# A nanobody on the helical face of a plasmid stabilization protein

The surface covered by the binder lay in the N-terminal half of the target, a bacterial plasmid stabilization protein. It was mostly helical, with leucines, a phenylalanine and an isoleucine forming a nonpolar patch beside a short methionine-bearing loop. Asparagines and glutamates bordered the patch. Every statement about binding here rests on computed structures and computed rankings, with no experimental measurement behind it.

Target sequence: MNNTTHYENVNFLRELAENLPRIMPSDNATRNAELLQRLANEELAQAEYEERVRAKVAIARADSRPGITTEQLRQQLQNRYQALRDDV

Starting nanobody (VHH) sequence: EVQLVESGGGLVQPGRSLTLSCAASGFTFSIYYMGWYRQAPGKQRELVAAIINEVTLMADSVKGRFTISRDNAKNSIYLQMNSLRPEDTALYYCAKAERYRLEAFLNGDMDYWGQGTQVTVSS

Folding the sequences together gives this model.
């Protein structure tokens, strides 16, 4: 799920929670509104976590050290293996 | 393609119970929002119950009598209907939105509907 979908879900859940006592009044309306707010907070935390992961991947790809493409990493490991084998 | 198939409707006497099932396919079932709607003859479609992740919501007219649940392994949601009344007579629909918006939830402006299953409560 991308971040746009996450933030749309957060907005929906919060709007529903804020309006639930008016729209679906019931004995459990306050409890259900609290649960919907908690679910919205979990959705937001997931979106923020995914953003942090994407940022770390982007930083690693801009850095010439480890965090390179799988093909580049494979080549570096193969070159190191060749060097170790020649050192005997 | 999204498909929703309702089952479990029928003719029952007042005070009896029915369980409706909605089998879903064509999307990832870990969905935050699905719901049951009903439409009686000559009336507008109305929300009966919704399940949003672990949160269940019930319309006042059915609270205490109906329960909504889901089984992710079977890609299904269920509506357990107890203490049925003649006013519960309606065509019952399972529905899902493409995007989760408050107006879609409240007004039954959902993107995907099943064909419905008839529930008739009569003597």
């Amino acid at each position: 799920m991308n971040n746009t979908t996450h933030y749309e879900n957060v907005n929906f859940l919060r709007e529903l929670a804020e309006n639930l006592p008016r729209i679906m009044p019931s004995d459990n309306a306050t409890r259900n509104a609290e649960l919907l707010q908690r679910l919205a907070n979990e959705e937001l935390a997931q979106a923020e976590y995914e953003e942090r992961v994407r940022a770390k991947v982007a930083i690693a790809r801009a850095d010439s050290r480890p965090g390179i493409t799988t093909e580049q990493l494979r080549q570096q490991l193969q070159n190191r293996y060749q060097a170790l084998r020649d050192d005997v | 393609e999204v498909q929703l198939v309702e089952s479990g409707g029928g003719l029952v006497q007042p005070g009896r119970s029915l369980t409706l099932s909605c089998a879903a396919s064509g999307f990832t079932f870990s969905i935050y929002y699905m719901g049951w709607y009903r439409q009686a003859p000559g009336k507008q479609r109305e929300l009966v119950a919704a399940i949003i992740n672990e949160v269940t919501l019930m319309a006042d007219s059915v609270k205490g009598r109906f329960t909504i649940s889901r089984d992710n392994a079977k890609n299904s949601i269920y509506l357990q209907m107890n203490s049925l009344r003649p006013e519960d007579t309606a065509l019952y629909y399972c529905a899902k939105a493409e995007r989760y918006r408050l107006e879609a939830f409240l007004n039954g402006d959902m993107d995907y509907w099943g064909q419905g299953t008839q529930v008739t409560v009569s003597s």

Residues were numbered sequentially along each chain, without an antibody numbering scheme. At the start, the binder's CDR2 loop lay against target Leu20, Met24, Leu35 and Leu36, among others. CDR3 covered the stretch from target Phe12 to Met24, and CDR1 reached target Met1 and Glu43. Each candidate carried a single change to the working design, meaning the best design up to that point.

## CDR3 beside target Phe12

The first candidate changed binder Arg101 to Ser, at a CDR3 position where the arginine only grazed target Phe12. The variant was predicted to bind the target about as well as the starting design, which stayed in place. Serine made the same marginal contact, suggesting that the long, charged side chain had contributed little to the interface.

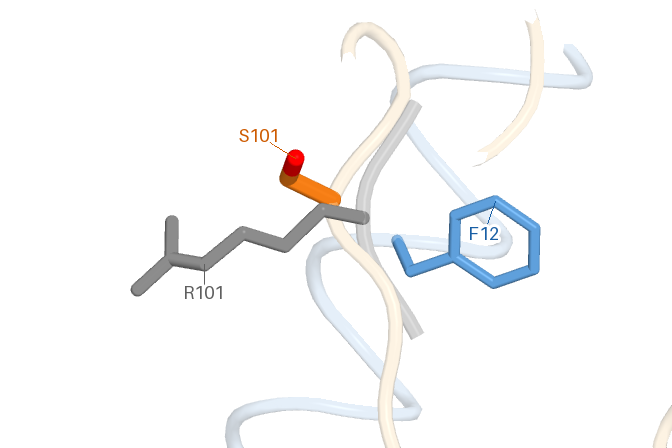
Binder Arg101 to Ser beside target Phe12, with the old side chain in gray, the new one in orange and the target residue in blue. Dashes in these pictures mark polar contacts in a single prediction; the text counts only contacts that most of the models share.

Next, the same lightly engaged Arg101 was changed to Val. The modelled interaction with the target was essentially unaffected, and arginine was retained. Valine also just brushed target Phe12, so a small nonpolar group here apparently gained nothing from the nearby ring.

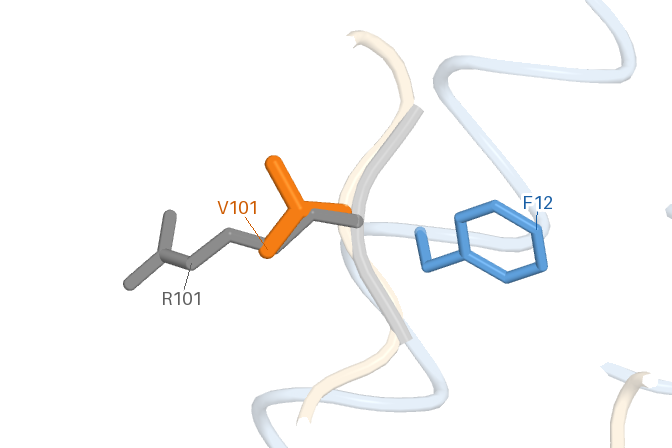
Binder Arg101 to Val, shown with target Phe12.

## CDR2 and the leucine-rich patch

Binder Val55, which rested against target Leu35 and Leu36, was changed to Gly. Built into the working design, the change was predicted to loosen binding greatly and was set aside. The complex could not be modelled reliably, leaving no new contacts to read. Removing the side chain probably uncovered the two leucines, and glycine may also have made the loop more flexible.

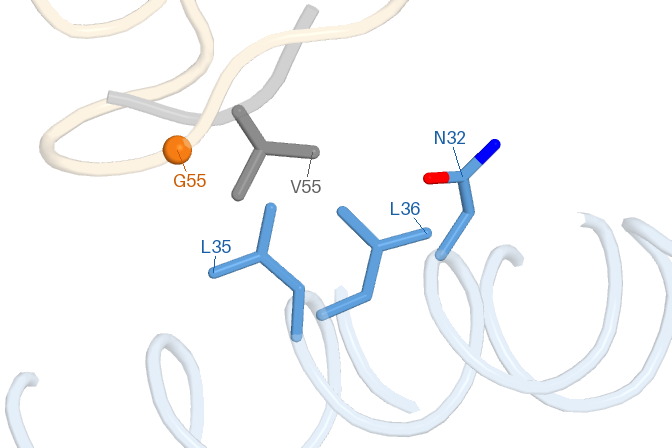
Binder Val55 to Gly, with target Asn32, Leu35 and Leu36.

Binder Leu57 sat among target Leu20, Met24 and Asn32. Given Leu57 to Thr, the expected binding was much diminished, and leucine stayed. No dependable placement of the binder emerged. Threonine is shorter and more polar than leucine, and it plausibly failed to fill the nonpolar space between target Leu20 and Met24.

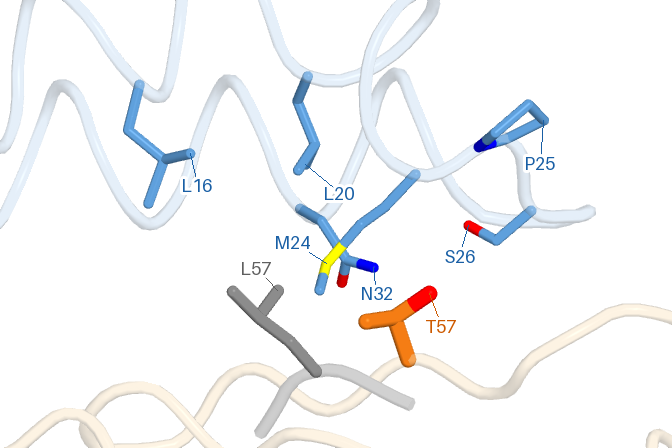
Binder Leu57 to Thr, with target residues including Leu16, Leu20, Met24 and Asn32.

Leu57 to Asp put a carboxylate in place of that same contact with target Leu20, Met24 and Asn32. By the prediction, it probably impaired binding severely, and it was dropped. The binding geometry was again uncertain. Burying a charge against leucine and methionine is costly, and together with the threonine result this suggested a need for a sizeable nonpolar side chain.

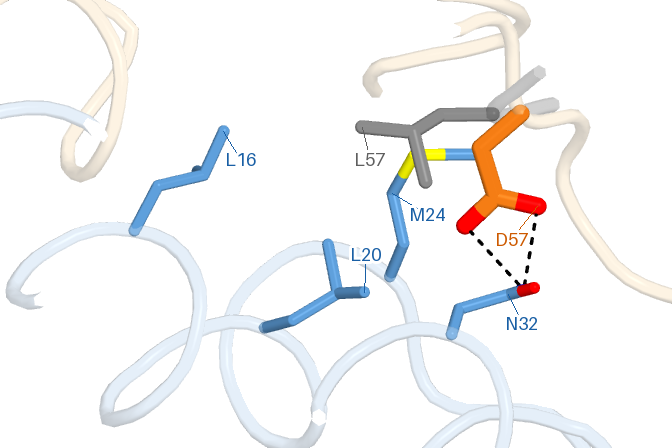
Binder Leu57 to Asp, with target Leu16, Leu20, Met24 and Asn32.

The neighbouring binder residue, Met58, had only a glancing contact with target Met24 and was changed to Tyr. This variant was predicted to bind the target better and became the working design. Tyrosine was no more engaged with Met24 than methionine had been, so the contacts did not explain the gain. An effect on the support of CDR2 within the nanobody was one possibility.

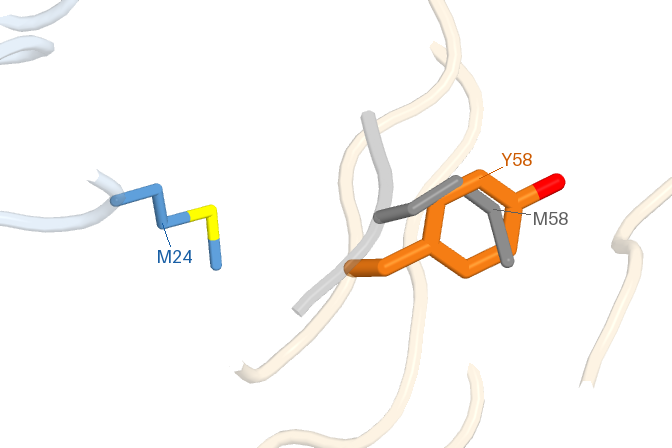
Binder Met58 to Tyr, near target Met24.

## Position 101 of CDR3

With Tyr58 in place, binder Arg101, still at the fringe of target Phe12, was changed to Leu. The computed interaction suffered, and arginine was kept. Leucine hardly met Phe12 either, while binder Ile52 lost its contact with target Leu36. Since serine and valine had been tolerated in the earlier background, loss of charge seemed an unlikely cause. Leucine may instead have shifted the neighbouring packing.

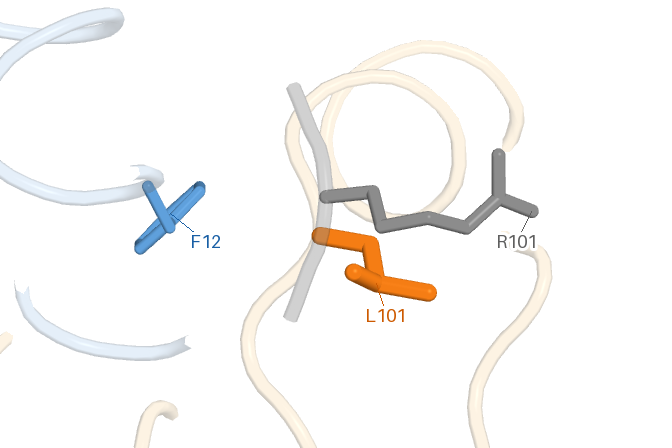
Binder Arg101 to Leu, next to target Phe12.

## CDR1 and the target's N-terminus

Binder Phe29 in CDR1, which had no consistent contact with the target, was changed to Asn. In the working design, this change tightened predicted binding and was carried forward. Asn29 lay against target Met1 and formed a hydrogen bond to target Asn9.

Its neighbours gained contacts too. Binder Ser30 met target Met1 and hydrogen-bonded to target Glu43, and binder Ile31 reached target Asn9, although binder Arg99 lost its packing against target Glu8. The small amide, able both to donate and to accept hydrogen bonds, seemed to let this stretch of CDR1 settle onto the polar edge of the site.

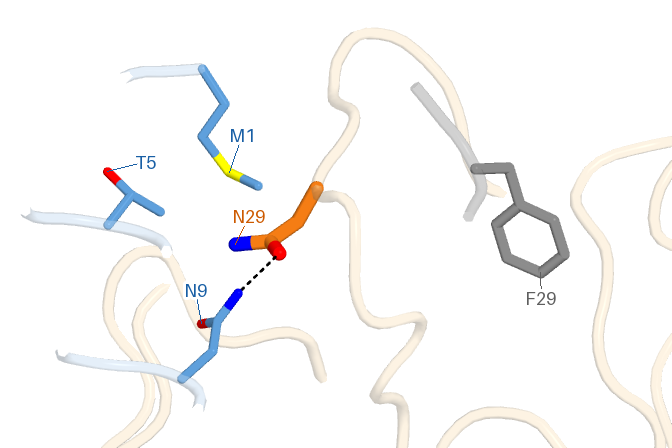
Binder Phe29 to Asn, with the old binder laid onto the new pose and target Met1, Thr5 and Asn9 drawn.

The next candidate changed Asn29 to Leu, replacing the amide that had engaged target Met1 and Asn9. With leucine there, binding was expected to be diminished, so Asn29 remained. Leucine found no lasting contact. Binder Ser30 lost its hold on target Met1 and Glu43, and binder Ile31 left target Asn9, while binder Phe105 gained contact with target Phe12. Leucine is close to asparagine in shape, which suggested that the polar group was what seated the loop.

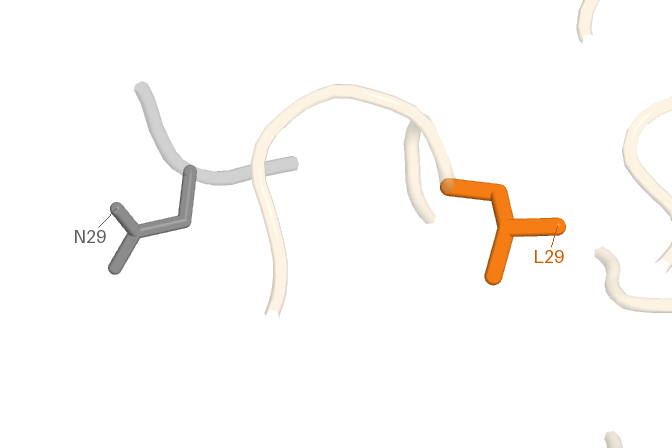
Binder Asn29 to Leu, with the old binder laid onto the new pose and no target residue near enough to be drawn.

## CDR2 and CDR3 against the helices

Binder Val55, by now touching target Asn32 as well as Leu35 and Leu36, was changed to Met. In the model this probably impaired binding, and valine was retained. Methionine kept Asn32 and Leu36 but lost Leu35. Binder Ile52, Leu57 and Lys63 also parted from target Leu36, Asn32 and Ser26, respectively. Nonpolar character alone was apparently insufficient, and the longer chain may have nudged CDR2 out of a close fit.

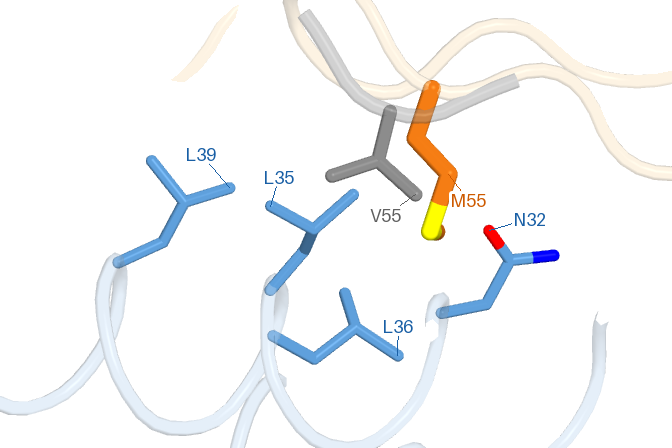
Binder Val55 to Met, with target Asn32, Leu35, Leu36 and Leu39.

In CDR3, binder Tyr100 spanned target Asn9 and Phe12, about a helical turn apart. The Tyr100 to His variant was predicted to bind the target worse and was not kept. Histidine held on to Phe12 but no longer contacted Asn9, probably because its smaller ring could not cover both.

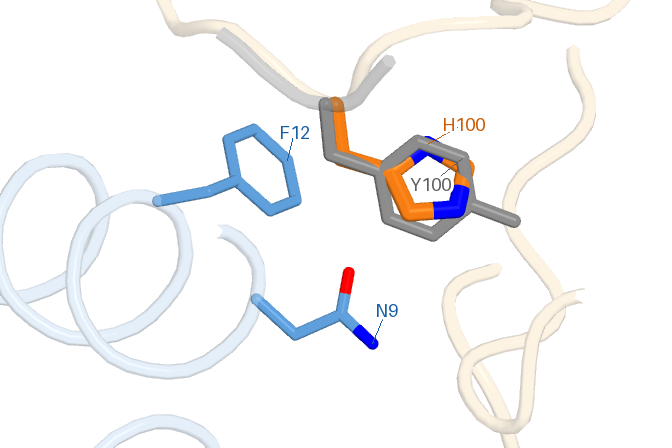
Binder Tyr100 to His, with target Asn9 and Phe12.

## CDR1 between target Leu13 and Glu43

Binder Ile31, nestled among target Asn9, Leu13 and Glu43, was changed to Phe. The predicted interaction suffered badly, and isoleucine stayed. The ring still touched Asn9 and Leu13 but lost Glu43. Binder Asn29 lost its hydrogen bond to target Asn9, and binder Ser30 lost both target Met1 and Glu43. Binder Phe105 picked up target Phe12, but the bulkier residue at 31 appeared to have displaced the adjoining part of CDR1.

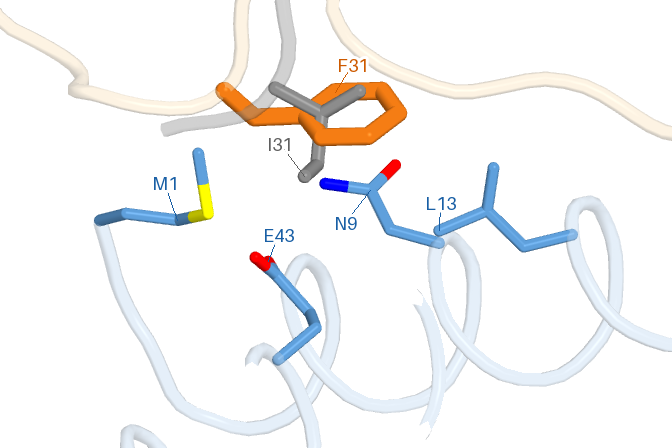
Binder Ile31 to Phe, with target Met1, Asn9, Leu13 and Glu43.

Ile31 to Tyr followed, at the same site among target Asn9, Leu13 and Glu43. Introduced into the working design, it sharply loosened modelled binding and was discarded. Tyrosine had no stable target contact. The same Asn29 and Ser30 interactions disappeared, and binder Phe105 again gained target Phe12. Both aromatic candidates pointed to a space that suited isoleucine and was too tight for a ring.

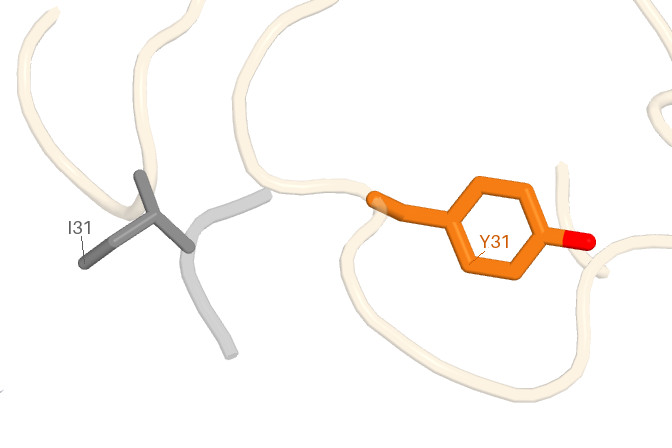
Binder Ile31 to Tyr, with the old binder laid onto the new pose and no target residue within drawing range.

## Position 55 of CDR2

Another candidate changed binder Val55 to Trp, where valine met target Asn32, Leu35 and Leu36. Given tryptophan, the expected binding was greatly diminished, and the working design was left alone. No trustworthy bound arrangement was obtained. The indole was probably too large. With glycine and methionine also ranked below valine, the site seemed to call for a compact nonpolar side chain.

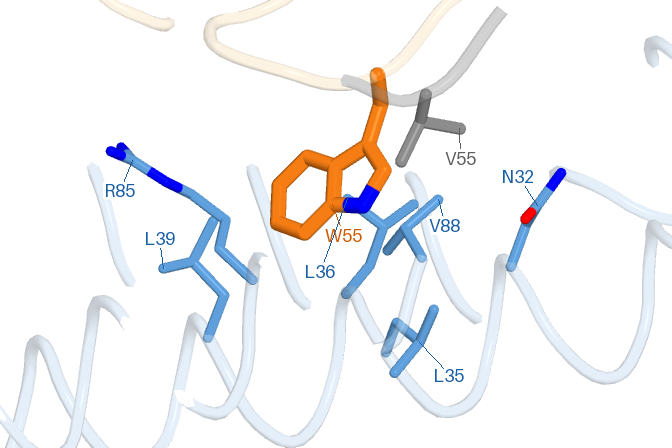
Binder Val55 to Trp, with target residues including Asn32, Leu35, Leu36 and Leu39.

## The polar rim under CDR1

Binder Ser30, which touched target Met1 and hydrogen-bonded to target Asn9 and Glu43, was changed to Arg. As computed, this probably made no real difference to binding, so serine was kept. Arginine lay against target Met1 and Gln46 and formed a salt bridge with Glu43, without the bond to Asn9. The new ion pair, likely exposed to solvent, may simply have offset the loss of serine's hydrogen bonds.

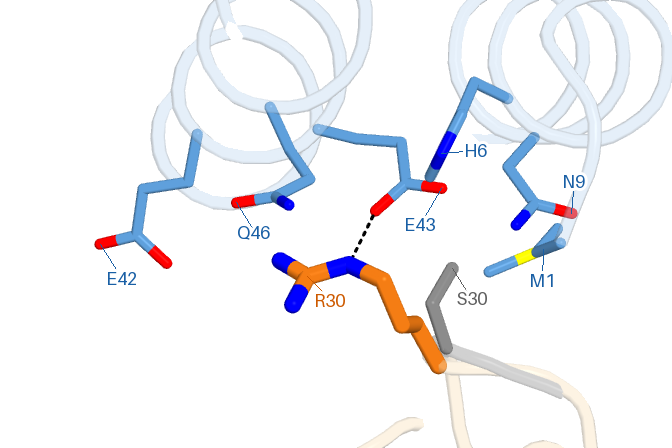
Binder Ser30 to Arg, with target residues including Met1, Asn9, Glu43 and Gln46.

Binder Asn29, the partner of target Met1 and Asn9, was then changed to Ser. The variant was predicted to bind the target far worse, and asparagine remained. Serine only skimmed Met1 and made no hydrogen bond to Asn9, and binder Lys63 lost target Ser26. The position seemed to need the amide's reach as well as its polarity, though the contacts did not explain why serine cost more than leucine had.

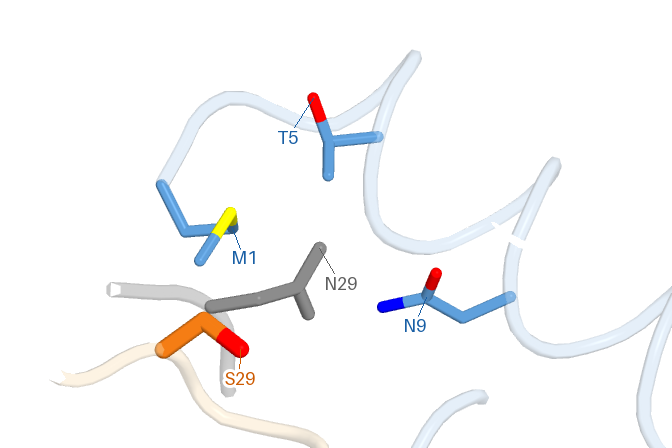
Binder Asn29 to Ser, with target Met1, Thr5 and Asn9.

## The packing around target Phe12

Binder Tyr33 in CDR1, which leaned on target Phe12, was changed to Leu. The modelled interaction benefited, and Leu33 joined the working design. Leucine kept the Phe12 contact, and binder Leu102 and Phe105 now closed on that ring as well. Binder Asp60 gained target Pro25, while Leu102 gave up target Asn19 and Phe105 gave up target Met24. The smaller side chain may have made room for CDR3 to gather around the phenylalanine.

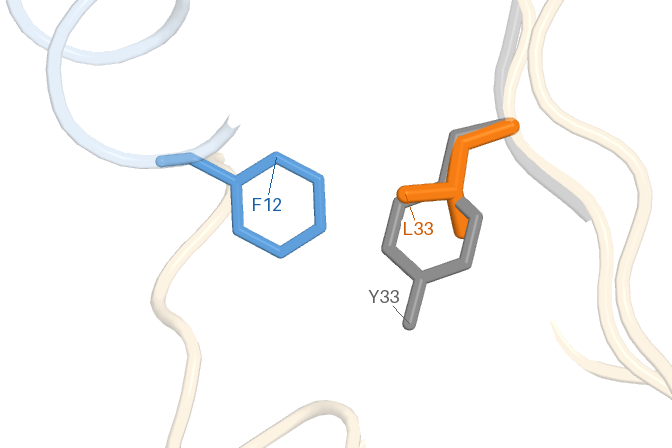
Binder Tyr33 to Leu, beside target Phe12.

Binder Leu102 in CDR3, then in contact with target Phe12, Glu15, Leu16 and Ile23, was changed to Arg. Placed in the working design, the change was predicted to loosen binding drastically and was not adopted. The binder could not be positioned with any certainty. Although target Glu15 offered a possible charge partner, the rest of the site was nonpolar and probably accommodated a guanidinium group poorly.

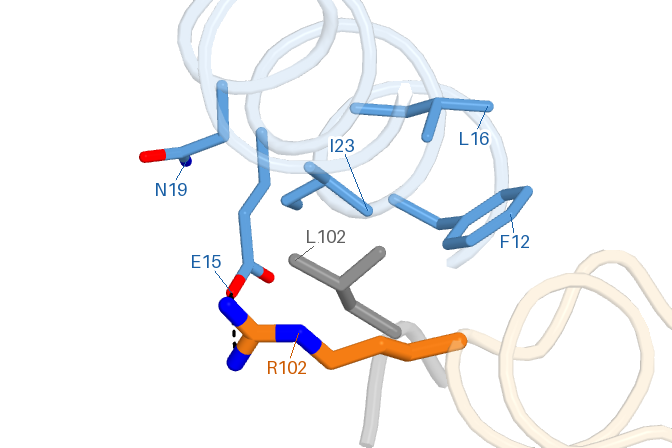
Binder Leu102 to Arg, with target Phe12, Glu15, Leu16, Asn19 and Ile23.

## The interface as a whole

The highest-ranked design in the series carried Met58 to Tyr, Phe29 to Asn and Tyr33 to Leu. Its predicted binding was far better than that of the start, and its interface was modelled with confidence.

Final nanobody sequence: EVQLVESGGGLVQPGRSLTLSCAASGFTNSIYLMGWYRQAPGKQRELVAAIINEVTLYADSVKGRFTISRDNAKNSIYLQMNSLRPEDTALYYCAKAERYRLEAFLNGDMDYWGQGTQVTVSS

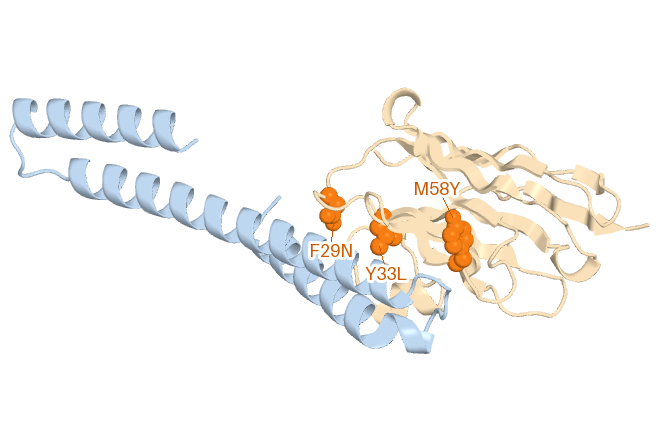
The whole final complex, with the target in pale blue, the binder in pale orange and the side chains that differ from the start as orange spheres.

The predictions favored a closely fitted nonpolar core. Binder Leu33, Ile52, Tyr100, Leu102 and Phe105 surrounded target Phe12, with leucine preferred to tyrosine at 33 and tyrosine to histidine at 100. In CDR2, compact Val55 suited target Leu35 and Leu36, and Leu57 suited target Leu20 and Met24. Tyrosine was favored at binder position 58, for reasons the contacts left open.

At the rim, the predictions favored an amide at binder position 29 that could reach target Asn9, and an aliphatic residue at 31 against target Leu13. Binder position 30 accepted either serine or arginine facing target Glu43. Position 101 made little contact and accepted arginine, serine or valine, though leucine ranked lower.

The binder changes that the predictions disfavored most were charge in the core at 57 or 102, a shorter polar residue at 57 or 29, aromatic rings at 31, and either removing or greatly enlarging the side chain at 55. As modelled, this target favored nonpolar side chains sized to its helical patch, bordered by polar groups long enough to reach their hydrogen-bond partners.